# Substitutions in a nanobody against a gamma-butyrobetaine hydroxylase-like domain

The target is a gamma-butyrobetaine hydroxylase-like N-terminal domain-containing protein from Planctomycetia, possibly represented here by a single domain.

Target sequence: MTPADIQADRPNRTLKIEWSDGQTGSVDFWSLRVSCRCARCISEHTDERILNPDDVPRDVSIDSMELVGGYAIKIRWTDGHDTGLYTWEHLREATIAG

Starting nanobody (VHH) sequence: QVQLVESGGGLVQPGGSLRLSCAASGRTSRRRLIAEEAWFRQAPGQGLEAVATINNLDGNTYYADSVKGRFTISRDNSKNTLYLQMNSLRAEDTAVYYCAAESFTSEGYNYWGQGTLVTVSS

A model of the two together, with the target as the first chain:
Amino acid sequence: MTPADIQADRPNRTLKIEWSDGQTGSVDFWSLRVSCRCARCISEHTDERILNPDDVPRDVSIDSMELVGGYAIKIRWTDGHDTGLYTWEHLREATIAG
Amino acid sequence: QVQLVESGGGLVQPGGSLRLSCAASGRTSRRRLIAEEAWFRQAPGQGLEAVATINNLDGNTYYADSVKGRFTISRDNSKNTLYLQMNSLRAEDTAVYYCAAESFTSEGYNYWGQGTLVTVSS
């Protein structure tokens, strides 16, 4: 499942995605940021979360997004975190209930 | 399938202005399958240079140092049209200008227009 549209809605602090099957969904920036699966946020050795969600500002926003290889976006966050790679699978789970 | 058609090229004097347009067609009712759009140019004897980009995901723009402050990229979603406003033109801006687009499923720019010639000459 691939995106047909991705939009950062900064005033509402949500990422909105329309998917190729016609479904639409959204996820708030803070929730997406704390769900980061990069090696700085989740231990490669124990699979435990390294990131403390309380260290992420509730008003965190997106500075920029970059397409990666047709399967993901890389997000630079306003808290300085820029190692997060968000695959279409991850984004589908985050934006579509179920 | 997205098809890109440029217009607005031509002959202009140094210091003049020109606006390039790039109409996108072939879209469905979903409005857009395009994640990023750009203007590139190629001057005689030179490689292809990225002039300006607009990222539809976050709204951010980028400009080459050689055009920053003089060129403006913009998009009219209602018309599915990308623009490049070129002000304070110089002889060095003479080139074939191409619009290009990247879909969410491609690596790199996979849609290109045919190019439009801009000549800046007294």

The target site consists mainly of two strand segments, Ala4 to Ala8 and Asp63 to Leu67, with nearby strand, loop and helix residues. All structures and binding outcomes described here are computed, not measured.

Numbering is sequential along each chain rather than following an antibody scheme. Each variant carries one substitution in a complementarity-determining region (CDR) of the running best, initially the starting design.

## 1. p.Asp58Glu

Binder Asp58 in CDR2 is lengthened to glutamate. Its original contacts are unknown because the starting design cannot be placed reliably on the target. The substitution likely makes the nanobody a looser binder than the running best. The variant's placement is also uncertain, but keeping the negative charge appears insufficient.

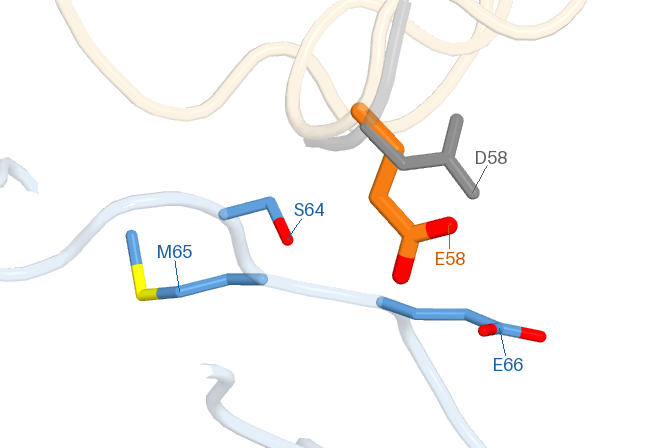
Substitution p.Asp58Glu near target Ser64, Met65 and Glu66 (blue), with the old side chain gray, the new one orange, and the old binder superposed on the new pose. Only one of the repeated predictions is pictured each time, with dashes for its possible hydrogen bonds; the text follows the consensus of the predictions, so the two can differ.

## 2. p.Phe104Ile

Binder Phe104 in CDR3, with no established partners, becomes isoleucine. With this branched aliphatic side chain in place, the binder is predicted to underperform the running best. No dependable contacts emerge, although the result suggests that hydrophobicity alone is not enough here.

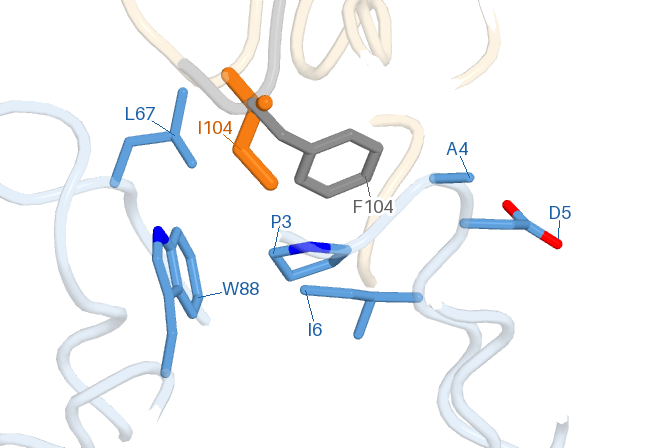
Substitution p.Phe104Ile with target Pro3 to Ile6, Leu67 and Trp88.

## 3. p.Phe104Glu

The same binder phenylalanine becomes a negatively charged glutamate. Predicted binding after p.Phe104Glu is worse than that of the running best. The geometry remains unresolved, so a cost from losing nonpolar surface is only an inference.

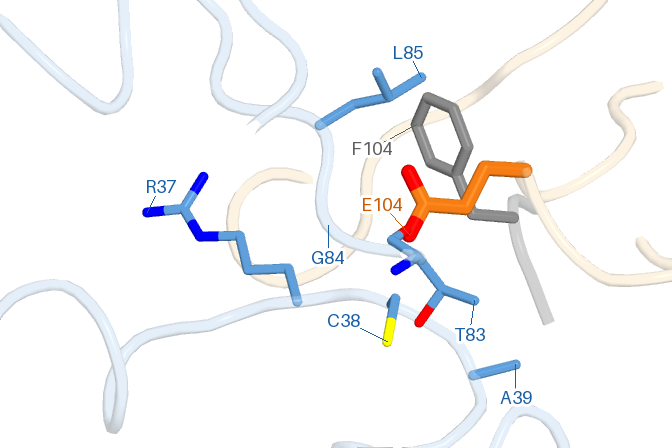
Substitution p.Phe104Glu with target Arg37 to Ala39 and Thr83 to Leu85, the old binder superposed on the new pose.

## 4. p.Phe104Trp

Binder Phe104 is enlarged to tryptophan, retaining aromatic character. Edited this way, the nanobody is expected to bind less strongly than the running best. Contacts cannot be assigned before or after, but the fused rings may be too bulky.

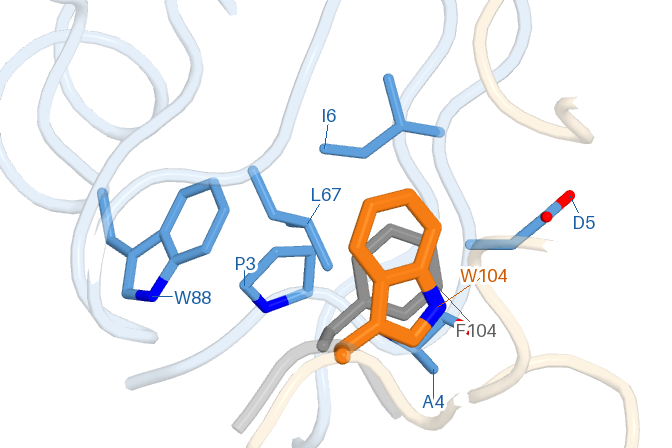
Substitution p.Phe104Trp with target Pro3 to Ile6, Leu67 and Trp88.

## 5. p.Asn60Trp

Tryptophan replaces binder Asn60, a small polar CDR2 residue whose partners are undetermined. This yields a binder modelled to grip the target less firmly than the running best. No trustworthy placement is available to explain the loss.

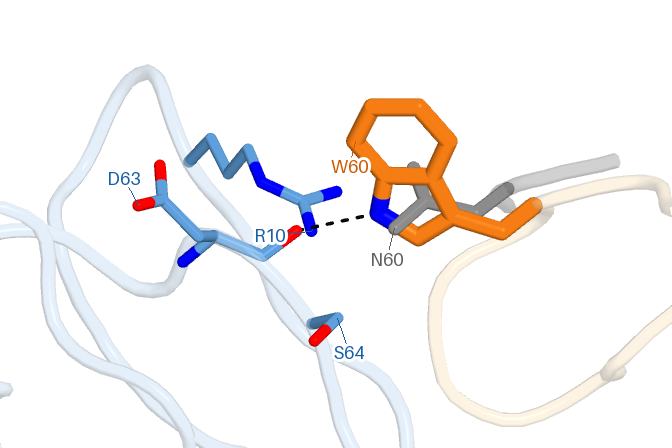
Substitution p.Asn60Trp with target Arg10, Asp63 and Ser64.

## 6. p.Glu107Arg

Arginine reverses the charge of binder Glu107 in CDR3, which has no assigned contacts. The prediction is a probably neutral change, and the starting design remains the running best. Arg107 rests against target Gly69 in a loop. The similar outcomes suggest that the sign of the charge matters little here.

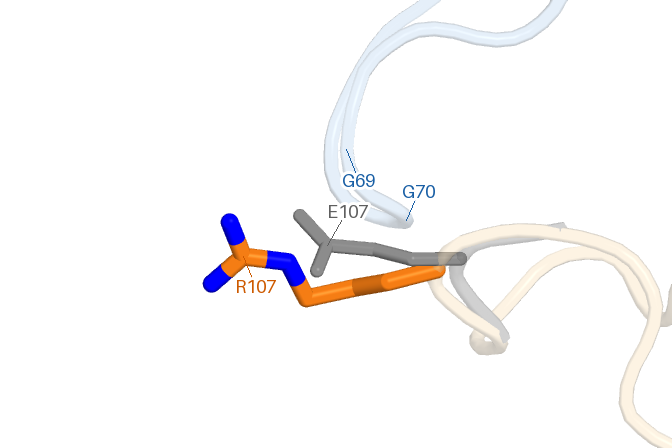
Substitution p.Glu107Arg with target Gly69 and Gly70.

## 7. p.Asp58Gly

Glycine removes the side chain of binder Asp58, still without known partners. This likely makes the nanobody a looser binder than the running best. The complex is again poorly defined. Together with p.Asp58Glu, the result suggests a preference for aspartate's short polar side chain.

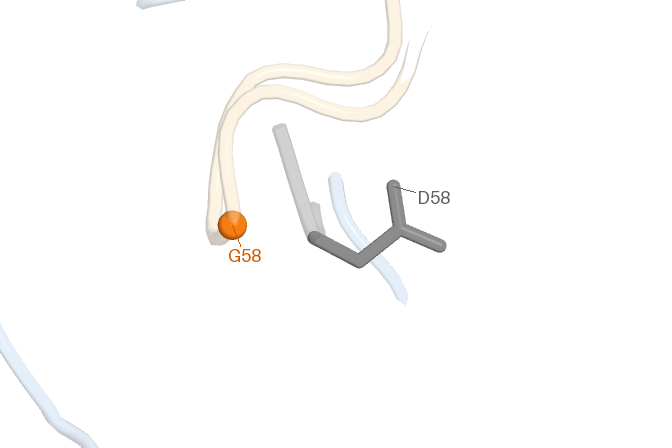
Substitution p.Asp58Gly, with the old binder superposed on the new pose and no target residue close enough to draw.

## 8. p.Leu57Phe

Binder Leu57 in CDR2, whose contacts are unresolved, becomes phenylalanine. With the ring in place, the modelled binder appears to underperform the running best. Both residues are hydrophobic, so size or shape may be responsible, though no reliable structure confirms this.

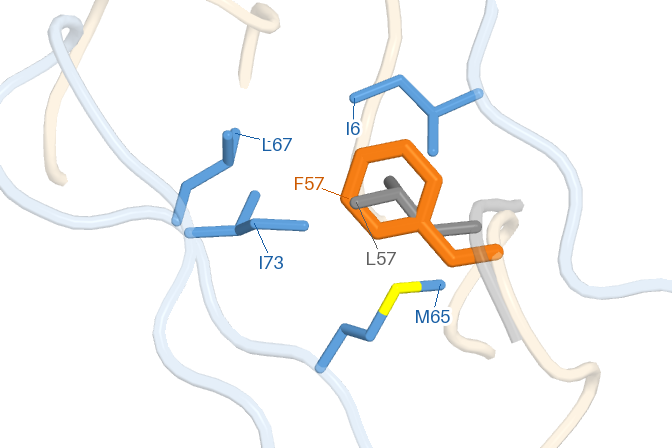
Substitution p.Leu57Phe with target Ile6, Met65, Leu67 and Ile73.

## 9. p.Thr105Asp

Aspartate introduces a negative charge at binder Thr105 in CDR3, which has no defined partners. Computed binding after p.Thr105Asp is worse than that of the running best, which is still the starting design. The variant's contacts are too uncertain to supply a reason.

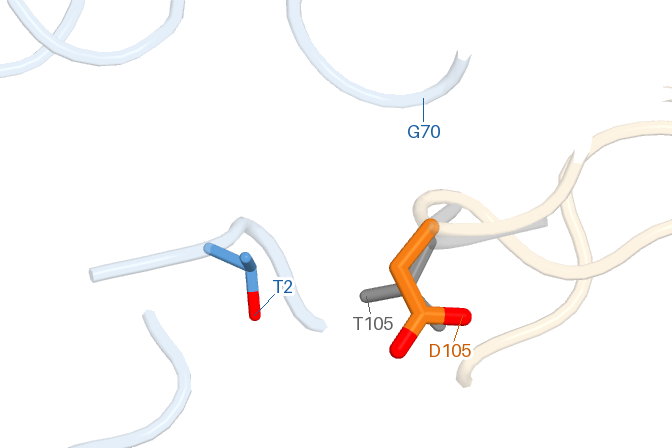
Substitution p.Thr105Asp with target Thr2 and Gly70.

## 10. p.Glu36Tyr

Binder Glu36 in CDR1, also without assigned contacts, becomes tyrosine. With this substitution, the nanobody is expected to bind more strongly, and the variant becomes the running best.

Tyr36 lies against target Leu67 and hydrogen-bonds to its backbone. Tyrosine plausibly suits this strand because its ring can cover a nonpolar side chain while its hydroxyl engages the main chain, a combination that charged glutamate provides poorly.

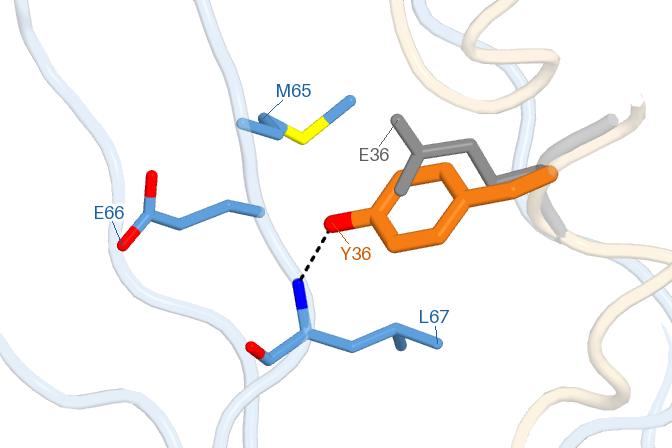
Substitution p.Glu36Tyr with target Met65, Glu66 and Leu67.

## 11. p.Glu102Gln

Binder Glu102 in CDR3, which contacts target Leu67, becomes glutamine. This yields a binder predicted to grip more firmly than the running best, and the substitution is carried forward with Tyr36.

Gln102 also contacts Leu67, so no new partner explains the gain. A neutral but polar amide of similar shape may be easier to bury beside leucine than a carboxylate, which holds water tightly.

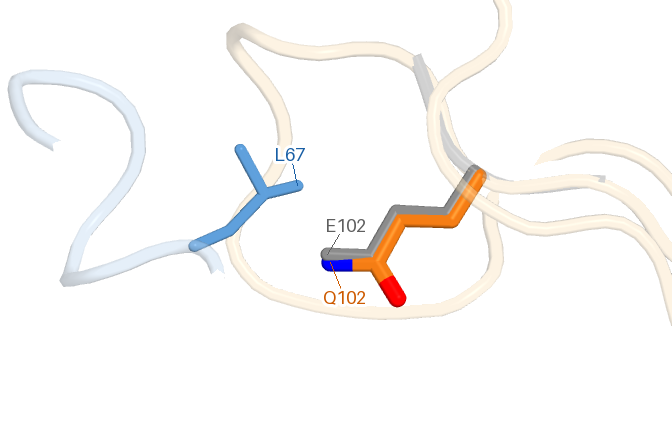
Substitution p.Glu102Gln with target Leu67.

## 12. p.Leu33Gly

Binder Leu33 in CDR1, which lies against target Ala4 and Asp5, becomes glycine. The prediction is a probably better binder, and Gly33 joins Tyr36 and Gln102 in the running best.

Gly33 forms a backbone-to-backbone hydrogen bond with target Ala4. Nearby, binder Arg31 gains a salt bridge to target Asp5 and a hydrogen bond to the Ile6 backbone, while binder Arg32 meets Ala4. In exchange, binder Ala35 leaves target Leu67, and binder Leu57 loses its main-chain hydrogen bond with target Ala8. Glycine's small size and flexibility may let CDR1 settle closer to the target's N-terminal strand.

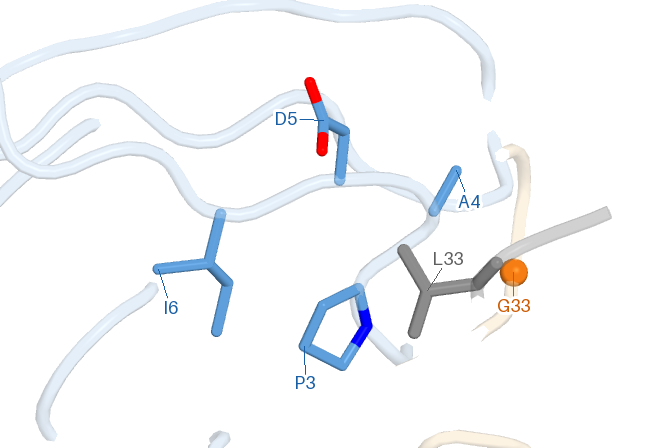
Substitution p.Leu33Gly with target Pro3 to Ile6.

## 13. p.Asn55Thr

Binder Asn55 in CDR2, which hydrogen-bonds to the backbone of target Met65, becomes threonine. This likely makes the nanobody a far looser binder than the running best, and it is not retained.

Thr55 only grazes Met65. Binder Asp58 also loses its packing against Met65, and binder Arg31 its hydrogen bond to target Ile6. The shorter, branched threonine probably cannot reach the backbone as asparagine does, and the disturbance seems to spread across the interface.

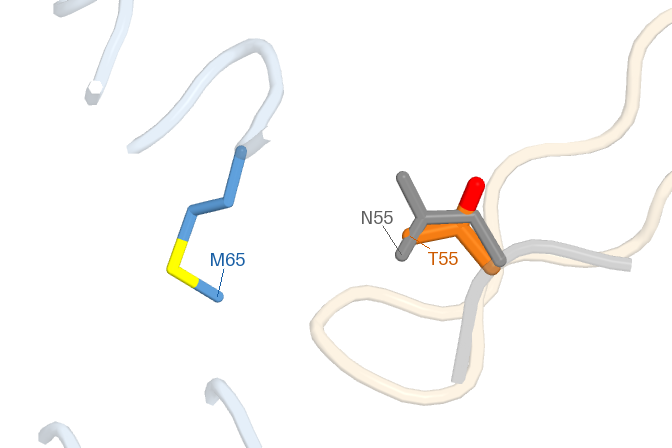
Substitution p.Asn55Thr with target Met65.

## 14. p.Arg31Phe

Phenylalanine replaces binder Arg31 in CDR1, which pairs with target Asp5 and hydrogen-bonds to the Ile6 backbone. With p.Arg31Phe in place, the binder is predicted to underperform the running best, so arginine stays.

Phe31 finds no stable partner. Binder Arg32 and Asp58 lose their packing against target Ala4 and Met65, respectively, although binder Ala35 regains target Leu67. The likely cause is that a phenyl ring supplies neither a positive charge nor a hydrogen-bond donor.

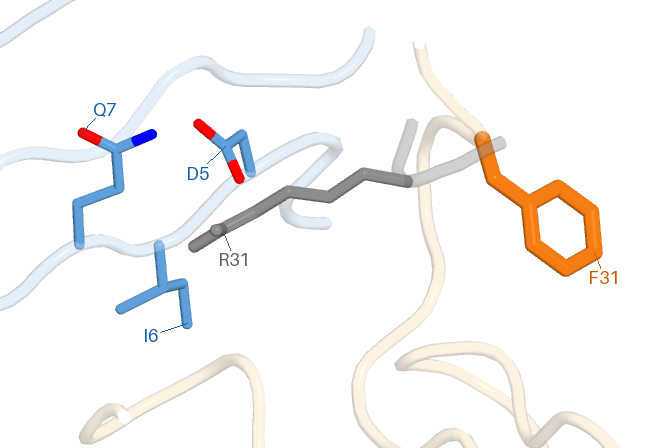
Substitution p.Arg31Phe with target Asp5, Ile6 and Gln7.

## 15. p.Phe104Tyr

Binder Phe104, now seated against target Pro3, Ala4, Asp5, Ile6 and Trp88, becomes tyrosine. Predicted binding is on par with that of the running best, which keeps phenylalanine.

Tyr104 preserves that packing and adds a hydrogen bond to the target Ile6 backbone, while binder Ala35 and Leu57 gain contact with target Leu67. The new bond may merely repay the cost of removing water from the hydroxyl. Across all variants at this position, a single six-membered aromatic ring appears to fit best.

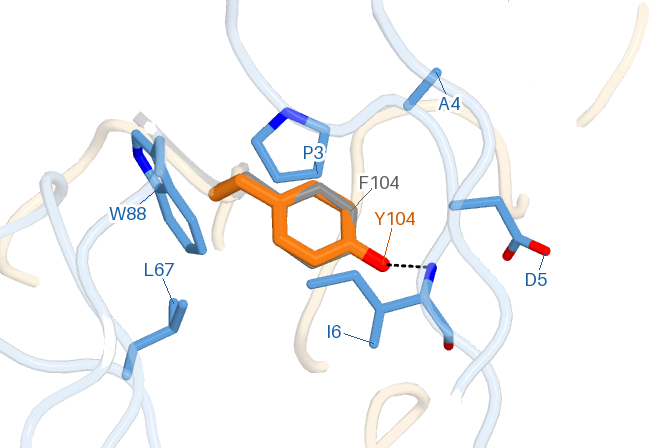
Substitution p.Phe104Tyr with target Pro3 to Ile6, Leu67 and Trp88.

## 16. p.Gln102Ile

Binder Gln102, in contact with target Leu67, becomes isoleucine. So edited, the nanobody is expected to bind less strongly than the running best, and glutamine is kept. Ile102 still touches Leu67, leaving the loss unexplained by contacts. Since glutamine outperforms both glutamate and isoleucine, the position may favor an uncharged, polar side chain without branching near the backbone.

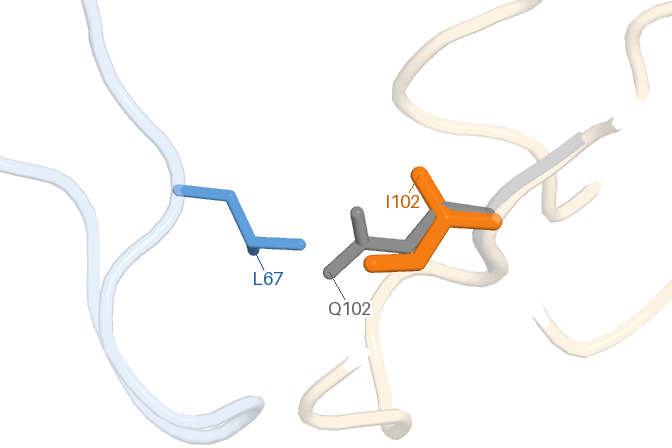
Substitution p.Gln102Ile with target Leu67.

## Final design

The overall best design carries p.Leu33Gly, p.Glu36Tyr and p.Glu102Gln. It is predicted to bind far better than the starting design, with moderate confidence in the modelled interface.

Final sequence: QVQLVESGGGLVQPGGSLRLSCAASGRTSRRRGIAYEAWFRQAPGQGLEAVATINNLDGNTYYADSVKGRFTISRDNSKNTLYLQMNSLRAEDTAVYYCAAQSFTSEGYNYWGQGTLVTVSS

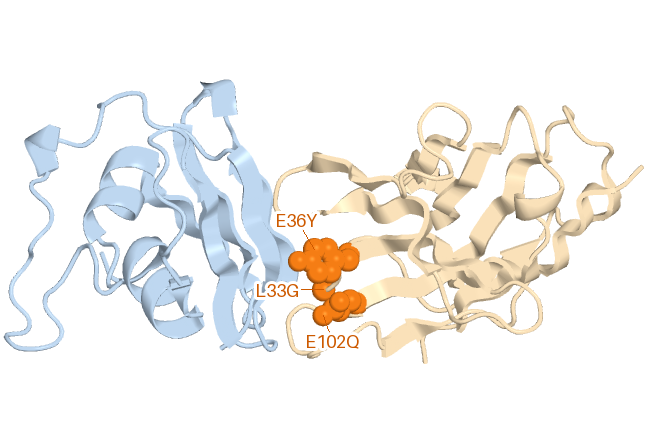
The final complex, with the target pale blue, the binder pale orange, and the side chains that differ from the start as orange spheres.

## What the target wants from a binder

The predictions favor hydrogen bonds to the backbone of both target strand segments, supported by nonpolar packing. Along the N-terminal segment, they favor binder Arg31 opposite target Asp5, glycine at binder position 33, and phenylalanine or tyrosine at 104 against target Pro3 to Ile6 and Trp88. Binder Arg32 also forms a salt bridge with target Glu18, though no variant tests its contribution.

Along the other segment, they favor binder Asn55 at the target Met65 backbone, with binder Tyr36 and a neutral, polar Gln102 beside target Leu67. In the final model, binder Leu57 meets target Ile6, Met65, Glu66 and Ile73. Binder Asp58 and Asn60 hydrogen-bond to the backbones of target Met65 and Asp63, respectively, consistent with a preference for short polar side chains there.

The predictions most strongly disfavor threonine at binder position 55. They also argue against acidic residues at 36, 102, 104 and 105, bulkier aromatics at 57, 60 and 104, lengthening or removing the Asp58 side chain, leucine at 33, phenylalanine at 31, and isoleucine at 102 or 104.